# Designing a minibinder against a Barstar domain-containing protein

The binder covers a broad helical surface on a Barstar (barnase inhibitor) domain-containing protein from a Gammaproteobacteria bacterium. On this surface, nonpolar and aromatic side chains are interspersed with polar and charged ones. All structures and outcomes described here come from computation, with none measured by experiment.

Target sequence: MKLIVSTFLLIGSFSYAQFALADCNYPKMNMDFPNGATATMEEMVAAQTSFKAYNANMDAYLDCLDNELSQVSEELDIYPDIKKLNNQKYDAAVDVLTKAADEWNAAVRAYKAQ

Starting binder, 74 residues: DDEEELRSPLNEPEGAKPMSPAELQALVAAHDSIEEVIDAVARFHGRRGASKAALSNAVALVRILWKRKRRQQQ

This is the structural model for those sequences.
């Protein structure tokens, strides 16, 4: 039984692995970009505020992904699979933000053209 | 103030347009230093009279694109 208690300390190590595998909180964009051609100034200001917050939240999400991967030993047999999933999340998040930035720029251009 | 930035004149000069995400990505790819990229973006926006908000947004995206570049190099 004392050897099983020592094995239980290895379960403590398993707890570290669970901690390293915890999902980061993916930010949700809480707004649609307005149609700049018909938007009011108030609508554009609110959207800009929401976009700034979304950008900051996504930046924090990427930091969380970096930290999550950094806590996983590269010597684990499953490390390549963990890294692959982490990279897919990273790339998807950057792609979403890049597309959102394009959409925001287009909305601003349309608003100024009114 | 965000409102002041949105009040740009209807006939705003062509150079006032912020760098696109694609242009920012090309700058990130071409430089070995994020400071050089940020300096280039600031010079582009300064010469063109772009707003402080447009510059701030561009720099924020550069930092994110730089993070992805670093991950791809590992």
């Amino acid at each position: 039984m004392k050897l099983i208690v020592s094995t239980f300390l290895l379960i403590g190590s398993f707890s570290y692995a669970q901690f390293a595998l915890a999902d980061c909180n993916y930010p949700k964009m809480n707004m649609d970009f307005p149609n700049g051609a018909t938007a009011t100034m108030e609508e554009m200001v609110a959207a800009q505020t929401s976009f700034k917050a979304y950008n900051a939240n996504m930046d924090a999400y990427l930091d969380c992904l970096d930290n999550e991967l950094s806590q996983v030993s590269e010597e684990l047999d499953i490390y390549p699979d963990i890294k692959k999933l982490n990279n897919q999340k990273y790339d998807a998040a950057v792609d979403v933000l890049t597309k959102a930035a394009d959409e925001w720029n287009a909305a601003v251009r349309a608003y100024k053209a009114q | 103030d965000d409102e002041e930035e949105l009040r740009s004149p209807l006939n705003e000069p062509e150079g006032a347009k912020p760098m696109s995400p694609a242009e920012l990505q090309a700058l990130v790819a071409a430089h070995d230093s994020i400071e050089e990229v940020i300096d280039a973006v600031a010079r582009f926006h300064g010469r063109r009279g772009a707003s402080k908000a447009a510059l701030s947004n561009a720099v924020a995206l550069v930092r994110i694109l730089w993070k992805r570049k670093r991950r791809q190099q590992q």

At the start, the binder's first helix lies against target Met41 and Val45, and the following loop pairs Glu12 with target Lys112. Its second helix sits near target Ala101, while its fourth runs past target Tyr90 and several aspartates. Each trial alters the best design so far, called the template, and is compared with it. Changes are always made in the binder.

## The first helix

Trial 1 changes Pro9 to Met, and predicted binding is stronger. The proline has no lasting contact with the target, whereas the methionine rests against target Val108 and forms a backbone hydrogen bond to Lys112. Along the same helix, binder Asp2 gains a hydrogen bond to target Thr49, and binder Glu5 gains one to Gln48. A flexible nonpolar side chain in place of a rigid ring may let the whole helix settle more closely. Met9 enters the template.

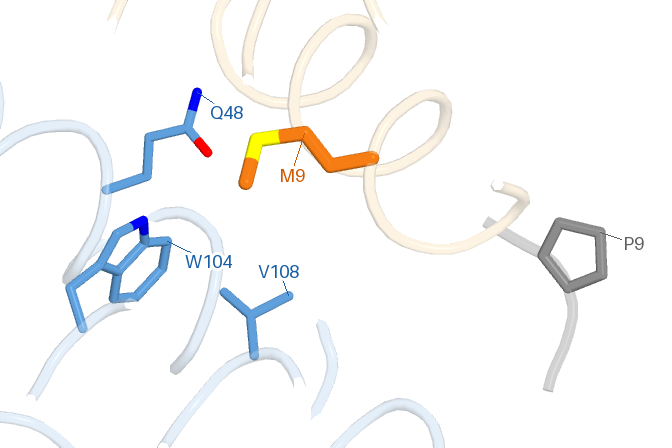
Pro9 to Met near target Gln48, Trp104 and Val108, with the old binder laid onto the new pose; in the close-ups the old side chain is gray, the new one orange and target residues blue. Here and below, any dashes link polar atoms that lie close in one sampled model; the discussion ignores those that don't recur across predictions.

Changing Asp2 to Tyr in trial 2 leaves predicted binding about the same. The tyrosine keeps a hydrogen bond to target Thr49 but gives up the aspartate's salt bridge to Lys52. Binder Glu5 also loses its links to target Gln48 and Lys52, while binder Met9 and Asn57 pick up Gln48. The gains and losses seem to cancel, and Asp2 stays.

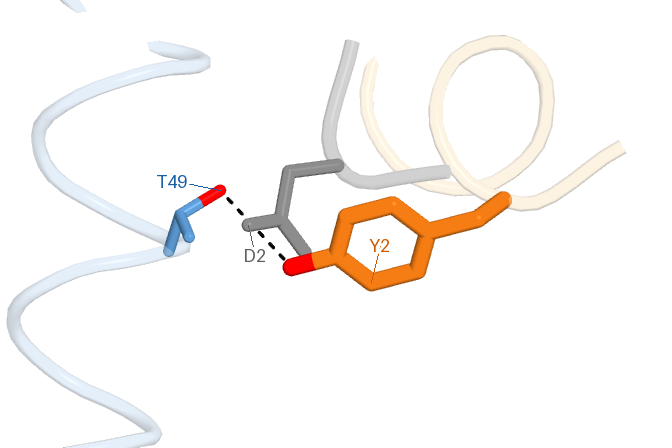
Asp2 to Tyr beside target Thr49, with the old binder laid onto the new pose.

## The loop after the first helix

In trial 3, Pro18 to His has a neutral predicted effect. The proline only grazes target Asn105, and the histidine finds no consistent partner. Little is given up and nothing is added, so the template is unchanged.

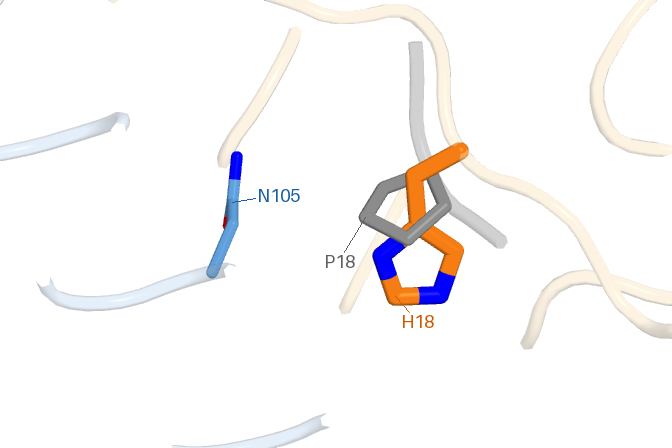
Pro18 to His, shown with target Asn105.

Trial 4 takes Ser20 to Trp, and the predicted effect is negative. The serine just brushes target Asp102, while the tryptophan spreads over Asp102, Asn105, Ala106 and Arg109. Neighbouring loop residues gain contacts too. In the first helix, however, binder Asp2 and Glu5 lose their hydrogen bonds to target Thr49 and Gln48. The bulky ring may shift the binder in a way that costs more than the added surface returns. Ser20 is kept.

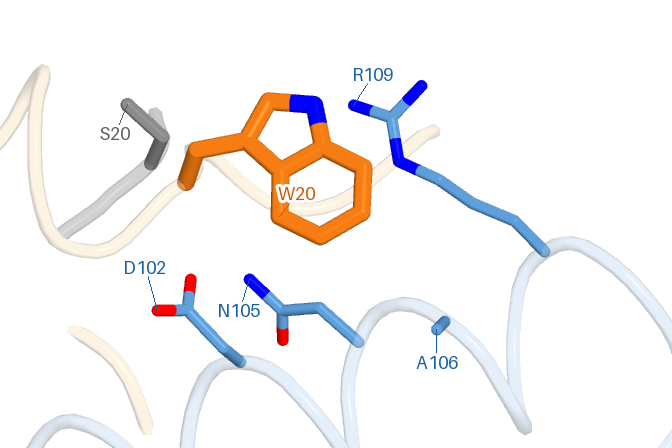
Ser20 to Trp among target Asp102, Asn105, Ala106 and Arg109.

## The fourth and second helices

With Arg71 to Trp in trial 5, predicted binding is weaker. The arginine forms a salt bridge with target Asp66, hydrogen-bonds to Asn86 and Asn87, and lies against Tyr90. Tryptophan touches these same residues and Leu69, but of the polar links it keeps only the one to Asn87. Binder Ile64 also loses touch with target Val94. This acidic, amide-rich site appears to value charge and hydrogen bonding over bulk, and Arg71 remains.

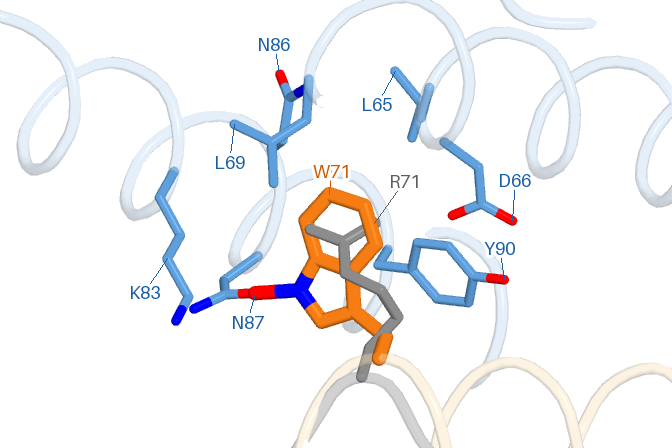
Arg71 to Trp, with target Asp66, Leu69, Asn86, Asn87 and Tyr90 among the residues drawn.

Trial 6 shortens Gln25 to Ala, with no clear difference in predicted binding. The glutamine in the second helix hardly reaches target Thr98, and alanine has no lasting contact, so the position probably contributes little. The change is set aside.

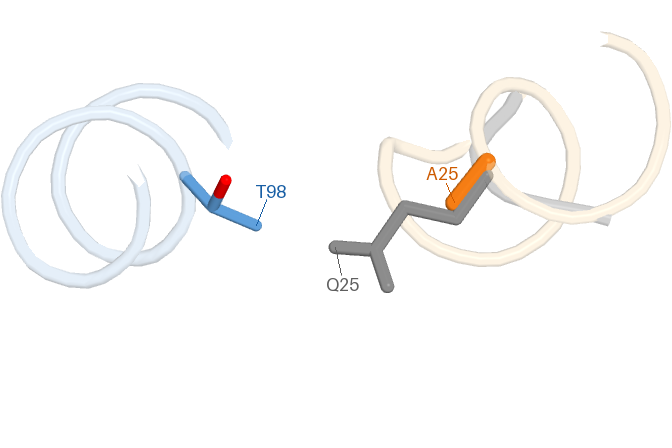
Gln25 to Ala near target Thr98.

## The first helix and positions across the binder

Trial 7 combines Glu5 to Gln with Leu10 to Ile, and the predicted effect is neutral. Gln5 retains the hydrogen bond to target Gln48 and replaces the salt bridge to Lys52 with a hydrogen bond. Ile10 meets target Met41, Tyr111 and Lys112, just as leucine does. Both conservative changes preserve their partners, and neither is carried forward.

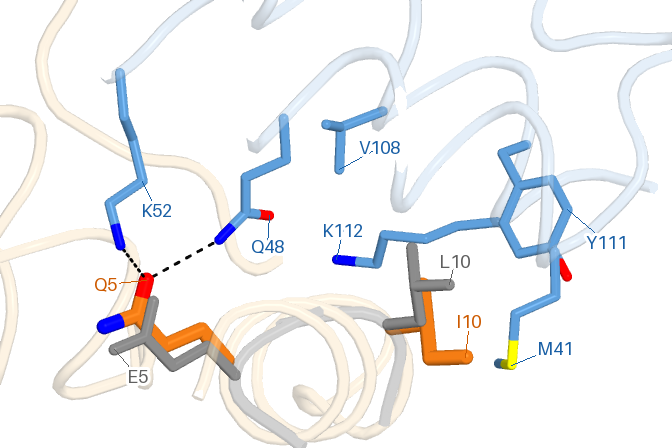
Glu5 to Gln and Leu10 to Ile, with target Met41, Gln48, Lys52, Val108, Tyr111 and Lys112.

Leu6 to Ile and Pro21 to Tyr come together in trial 8, where predicted binding holds level. Leu6 nestles among target Met41, Met44, Val45 and Trp104, whereas the isoleucine meets only Val45 and Gln48. Pro21 lies over target Thr98, Ala101 and Asp102; the tyrosine keeps Thr98 and makes a backbone hydrogen bond to Asp102. Binder Asp1 takes over the salt bridge to target Lys52 from Asp2. The contacts rearrange without a net gain, and the template stands.

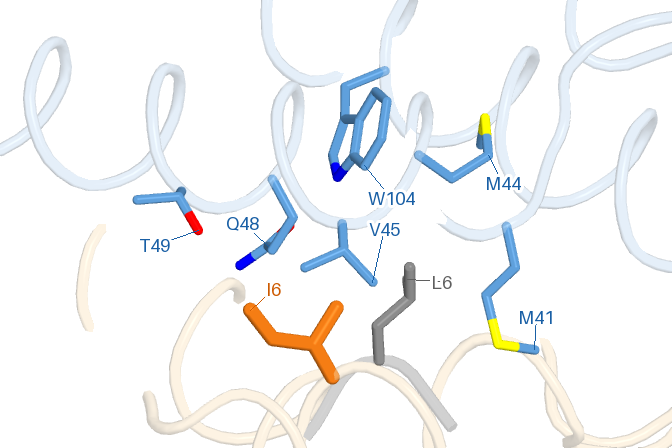
Leu6 to Ile beside target Met41, Met44, Val45, Gln48 and Trp104.

Trial 9 changes Asp2 to Ala and Ala53 to Pro, and predicted binding is essentially unchanged. Ala2 loses the hydrogen bond to target Thr49 and the salt bridge to Lys52, keeping only faint contact with the surface. Position 53, in the fourth helix, does not engage the target in either form. Taken with the tyrosine trial, this suggests that Asp2 is dispensable. Neither change is kept.

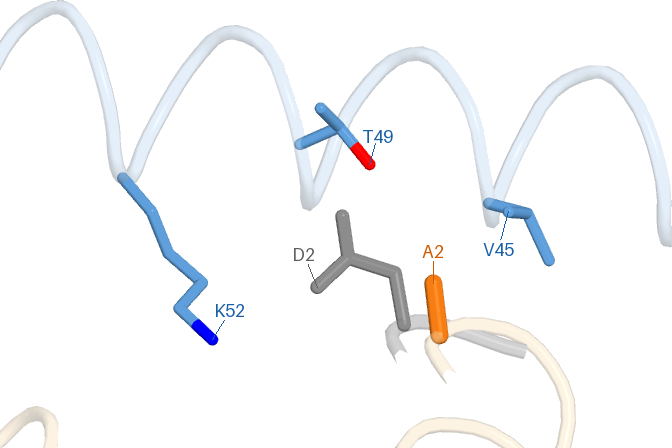
Asp2 to Ala near target Val45, Thr49 and Lys52.

For Leu6 to Asp with Ala60 to Ser, in trial 10, the predicted effect is positive. Position 6 leaves its nonpolar partners to lie against target Gln48 and form a salt bridge with Lys52, while binder Asp2 releases Lys52 and Thr49. Binder Leu10 now reaches target Met44, and binder Met9 and Asn57 engage Gln48. Position 60 only skims target Asn55 as either alanine or serine. The contacts point to a reseated first helix, but the trial cannot divide the credit between the changes. Both join the template.

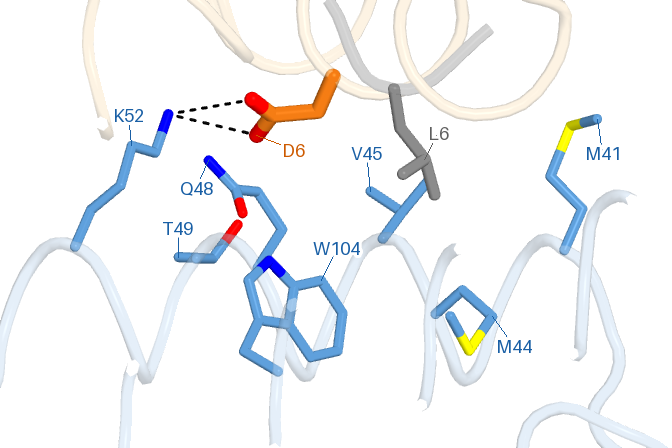
Leu6 to Asp, with target Met41, Met44, Val45, Gln48, Lys52 and Trp104.

## The loop and the middle of the fourth helix

Trial 11 pairs Glu12 to Ala with Leu61 to Glu, and predicted binding is weaker. Ala12 has a backbone hydrogen bond to target Lys112 in place of the glutamate's salt bridge. Glu61 loses the leucine's contact with target Leu97 and sits loosely near Phe51 and Ala101. Either the missing ion pair or a charge in nonpolar surroundings could be responsible. Both changes are dropped.

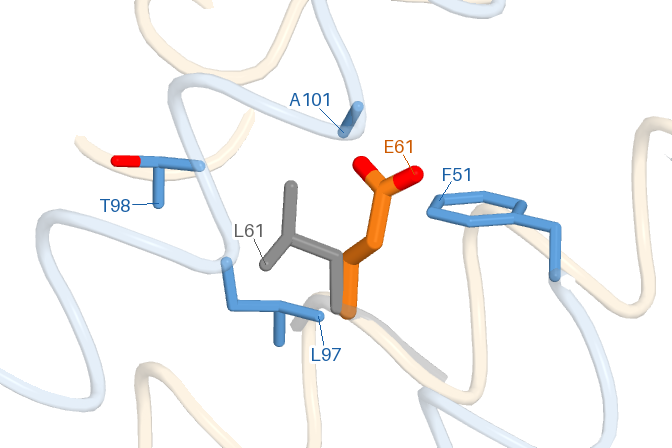
Leu61 to Glu near target Phe51, Leu97, Thr98 and Ala101.

In trial 12, Pro18 becomes Trp, and predicted binding is stronger. Where proline merely grazes target Asn105, the indole ring lies across both Asn105 and Val108. Binder Met9 recovers its backbone hydrogen bond to target Lys112, and binder Asn57 meets Phe51, although a few contacts elsewhere lapse. Tryptophan seems large enough to span a surface that the earlier histidine does not hold. The template now carries Trp18.

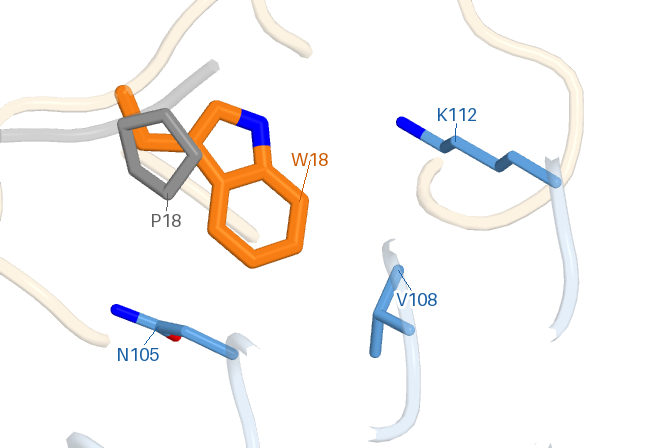
Pro18 to Trp, with target Asn105, Val108 and Lys112.

The predicted effect of Leu61 to His, in trial 13, is neutral. Histidine exchanges the nonpolar contact with target Leu97 for close contact and a hydrogen bond with Thr98. The position evidently tolerates a polar residue when it finds a partner, but there is no advantage and Leu61 stays.

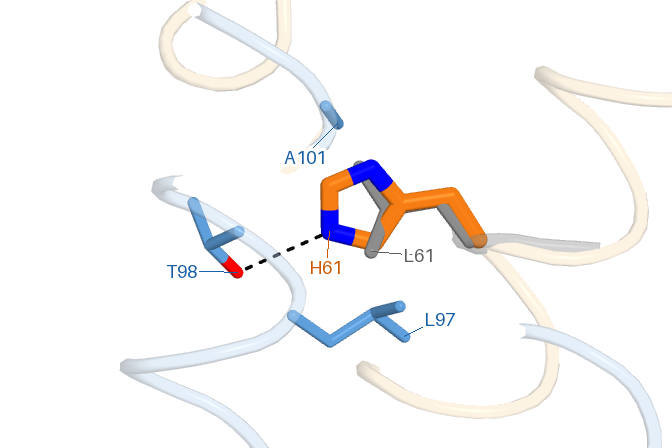
Leu61 to His beside target Leu97, Thr98 and Ala101.

## Both ends of the interface and the segment between

Trial 14 makes Asp6 to Glu and Arg71 to Thr, with a negative predicted effect. Glu6 keeps the salt bridge to target Lys52 and adds a hydrogen bond to Gln48. Thr71 still touches target Tyr90 and hydrogen-bonds to Asp66 and, through the backbone, Lys83. It lacks the arginine's salt bridge and its bonds to Asn86 and Asn87, and new links to target Asp91 from binder Arg68 and Gln72 do not rescue the design. Given trial 5, losing the arginine is the likelier cause, though it is not isolated here. The template keeps both residues.

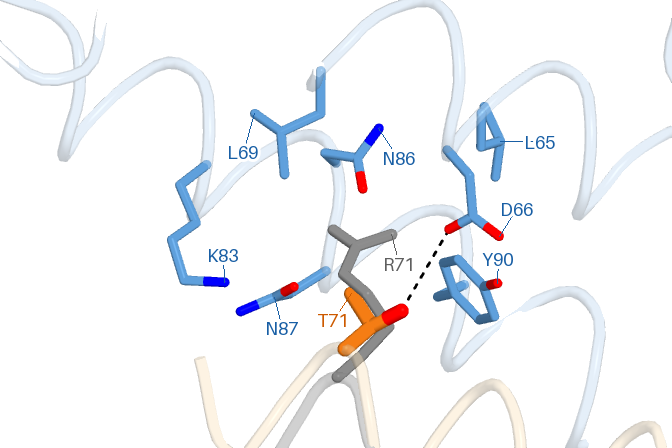
Arg71 to Thr, with target Asp66, Lys83, Asn86, Asn87 and Tyr90.

Trial 15 turns Glu3 to Trp, and predicted binding stays much as it is. The change removes a negative charge close to target Glu42 and places a ring against Val45. Meanwhile binder Arg7 loses its salt bridge to Glu42, and binder Met9 and Leu10 lose target Trp104 and Val108, respectively. These losses may offset the relief of repulsion, and Glu3 is retained.

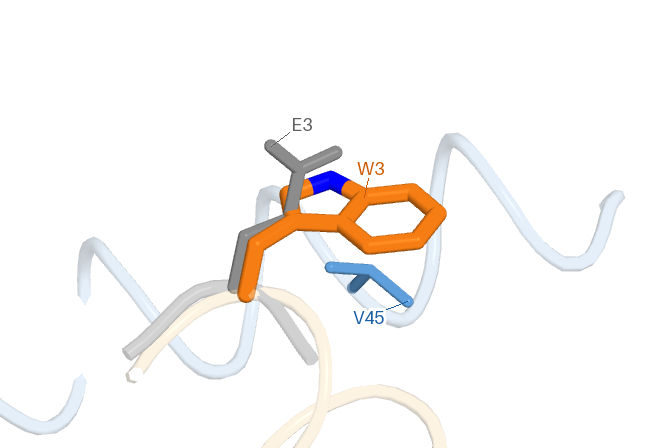
Glu3 to Trp beside target Val45.

Pro21 to Ile, in trial 16, makes no clear predicted difference. Both side chains rest against target Ala101 and Asp102, so isoleucine appears to do the same job. Proline stays.

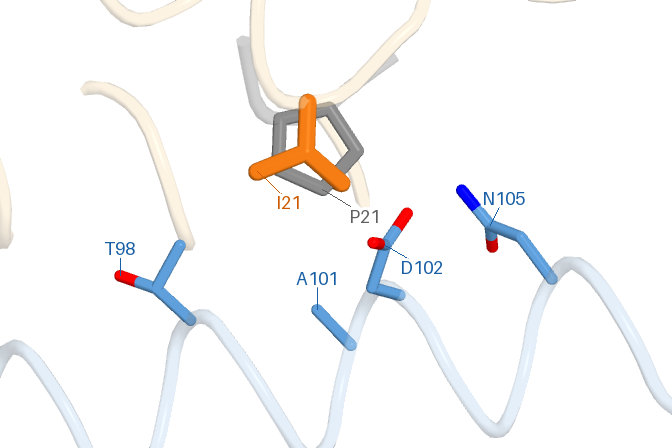
Pro21 to Ile, with target Thr98, Ala101, Asp102 and Asn105.

Trial 17 changes Trp18 to Phe, and predicted binding is weaker. The smaller ring keeps target Asn105 but no longer reaches Val108. Binder Met9 moves onto Val108, giving up target Gln48, Trp104 and the backbone hydrogen bond to Lys112. An aromatic ring alone seems insufficient, and the breadth of the indole may also help hold Met9 in place. Trp18 remains.

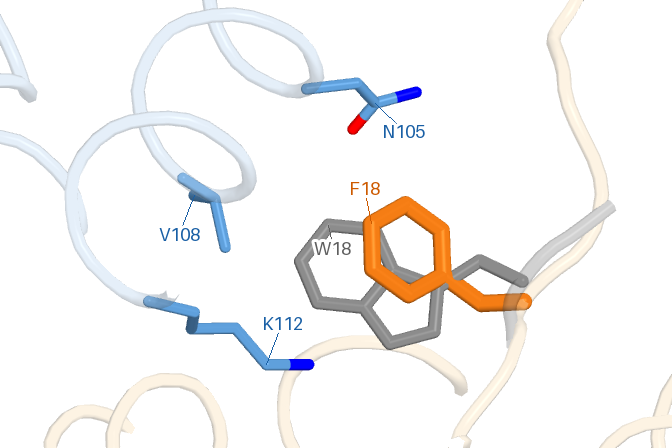
Trp18 to Phe, with target Asn105, Val108 and Lys112.

## The complete interface

The best design overall is the template from trial 12, carrying Leu6 to Asp, Pro9 to Met, Pro18 to Trp and Ala60 to Ser. Its predicted binding is far stronger than that of the starting binder, and its interface is modelled with confidence.

Final binder: DDEEEDRSMLNEPEGAKWMSPAELQALVAAHDSIEEVIDAVARFHGRRGASKAALSNAVSLVRILWKRKRRQQQ

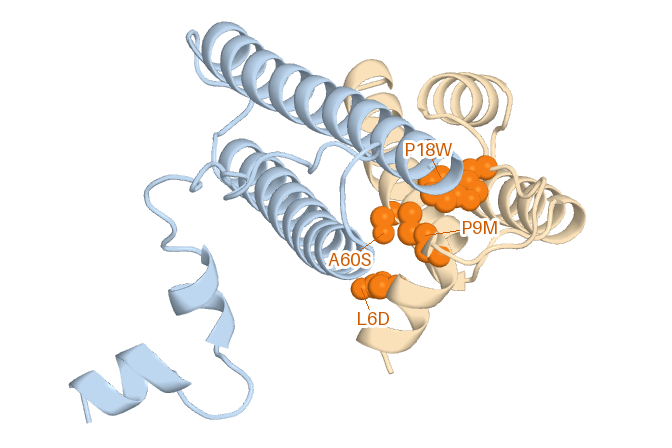
The whole final complex, with the target pale blue, the binder pale orange and side chains that differ from the start as orange spheres.

The predictions favor nonpolar cover for the target patch around Met44, Trp104, Val108 and Tyr111. The binder supplies it with methionine at position 9, leucine at 10 and the broad ring of tryptophan at 18. At the edges, binder Asp6, Arg7 and Glu12 pair with target Lys52, Glu42 and Lys112, though the benefit of Asp6 is seen only together with Ser60.

Along the fourth helix, the predictions favor arginine at 71, matched to target Asp66, Asn86 and Asn87. Binder Lys67 and Arg68 pair with target Asp59, Asp63 and Asp95, and Ile64 covers Val94 and Leu97, although these positions are never varied. Positions 2, 3, 21 and 25 appear tolerant of the changes tried.

The predictions argue against a smaller ring at 18, tryptophan at 20, the loss of arginine at 71, and alanine at 12 combined with glutamate at 61. Added bulk is favored where it bridges to the nonpolar patch while leaving the first helix well seated and the key charge pairs intact.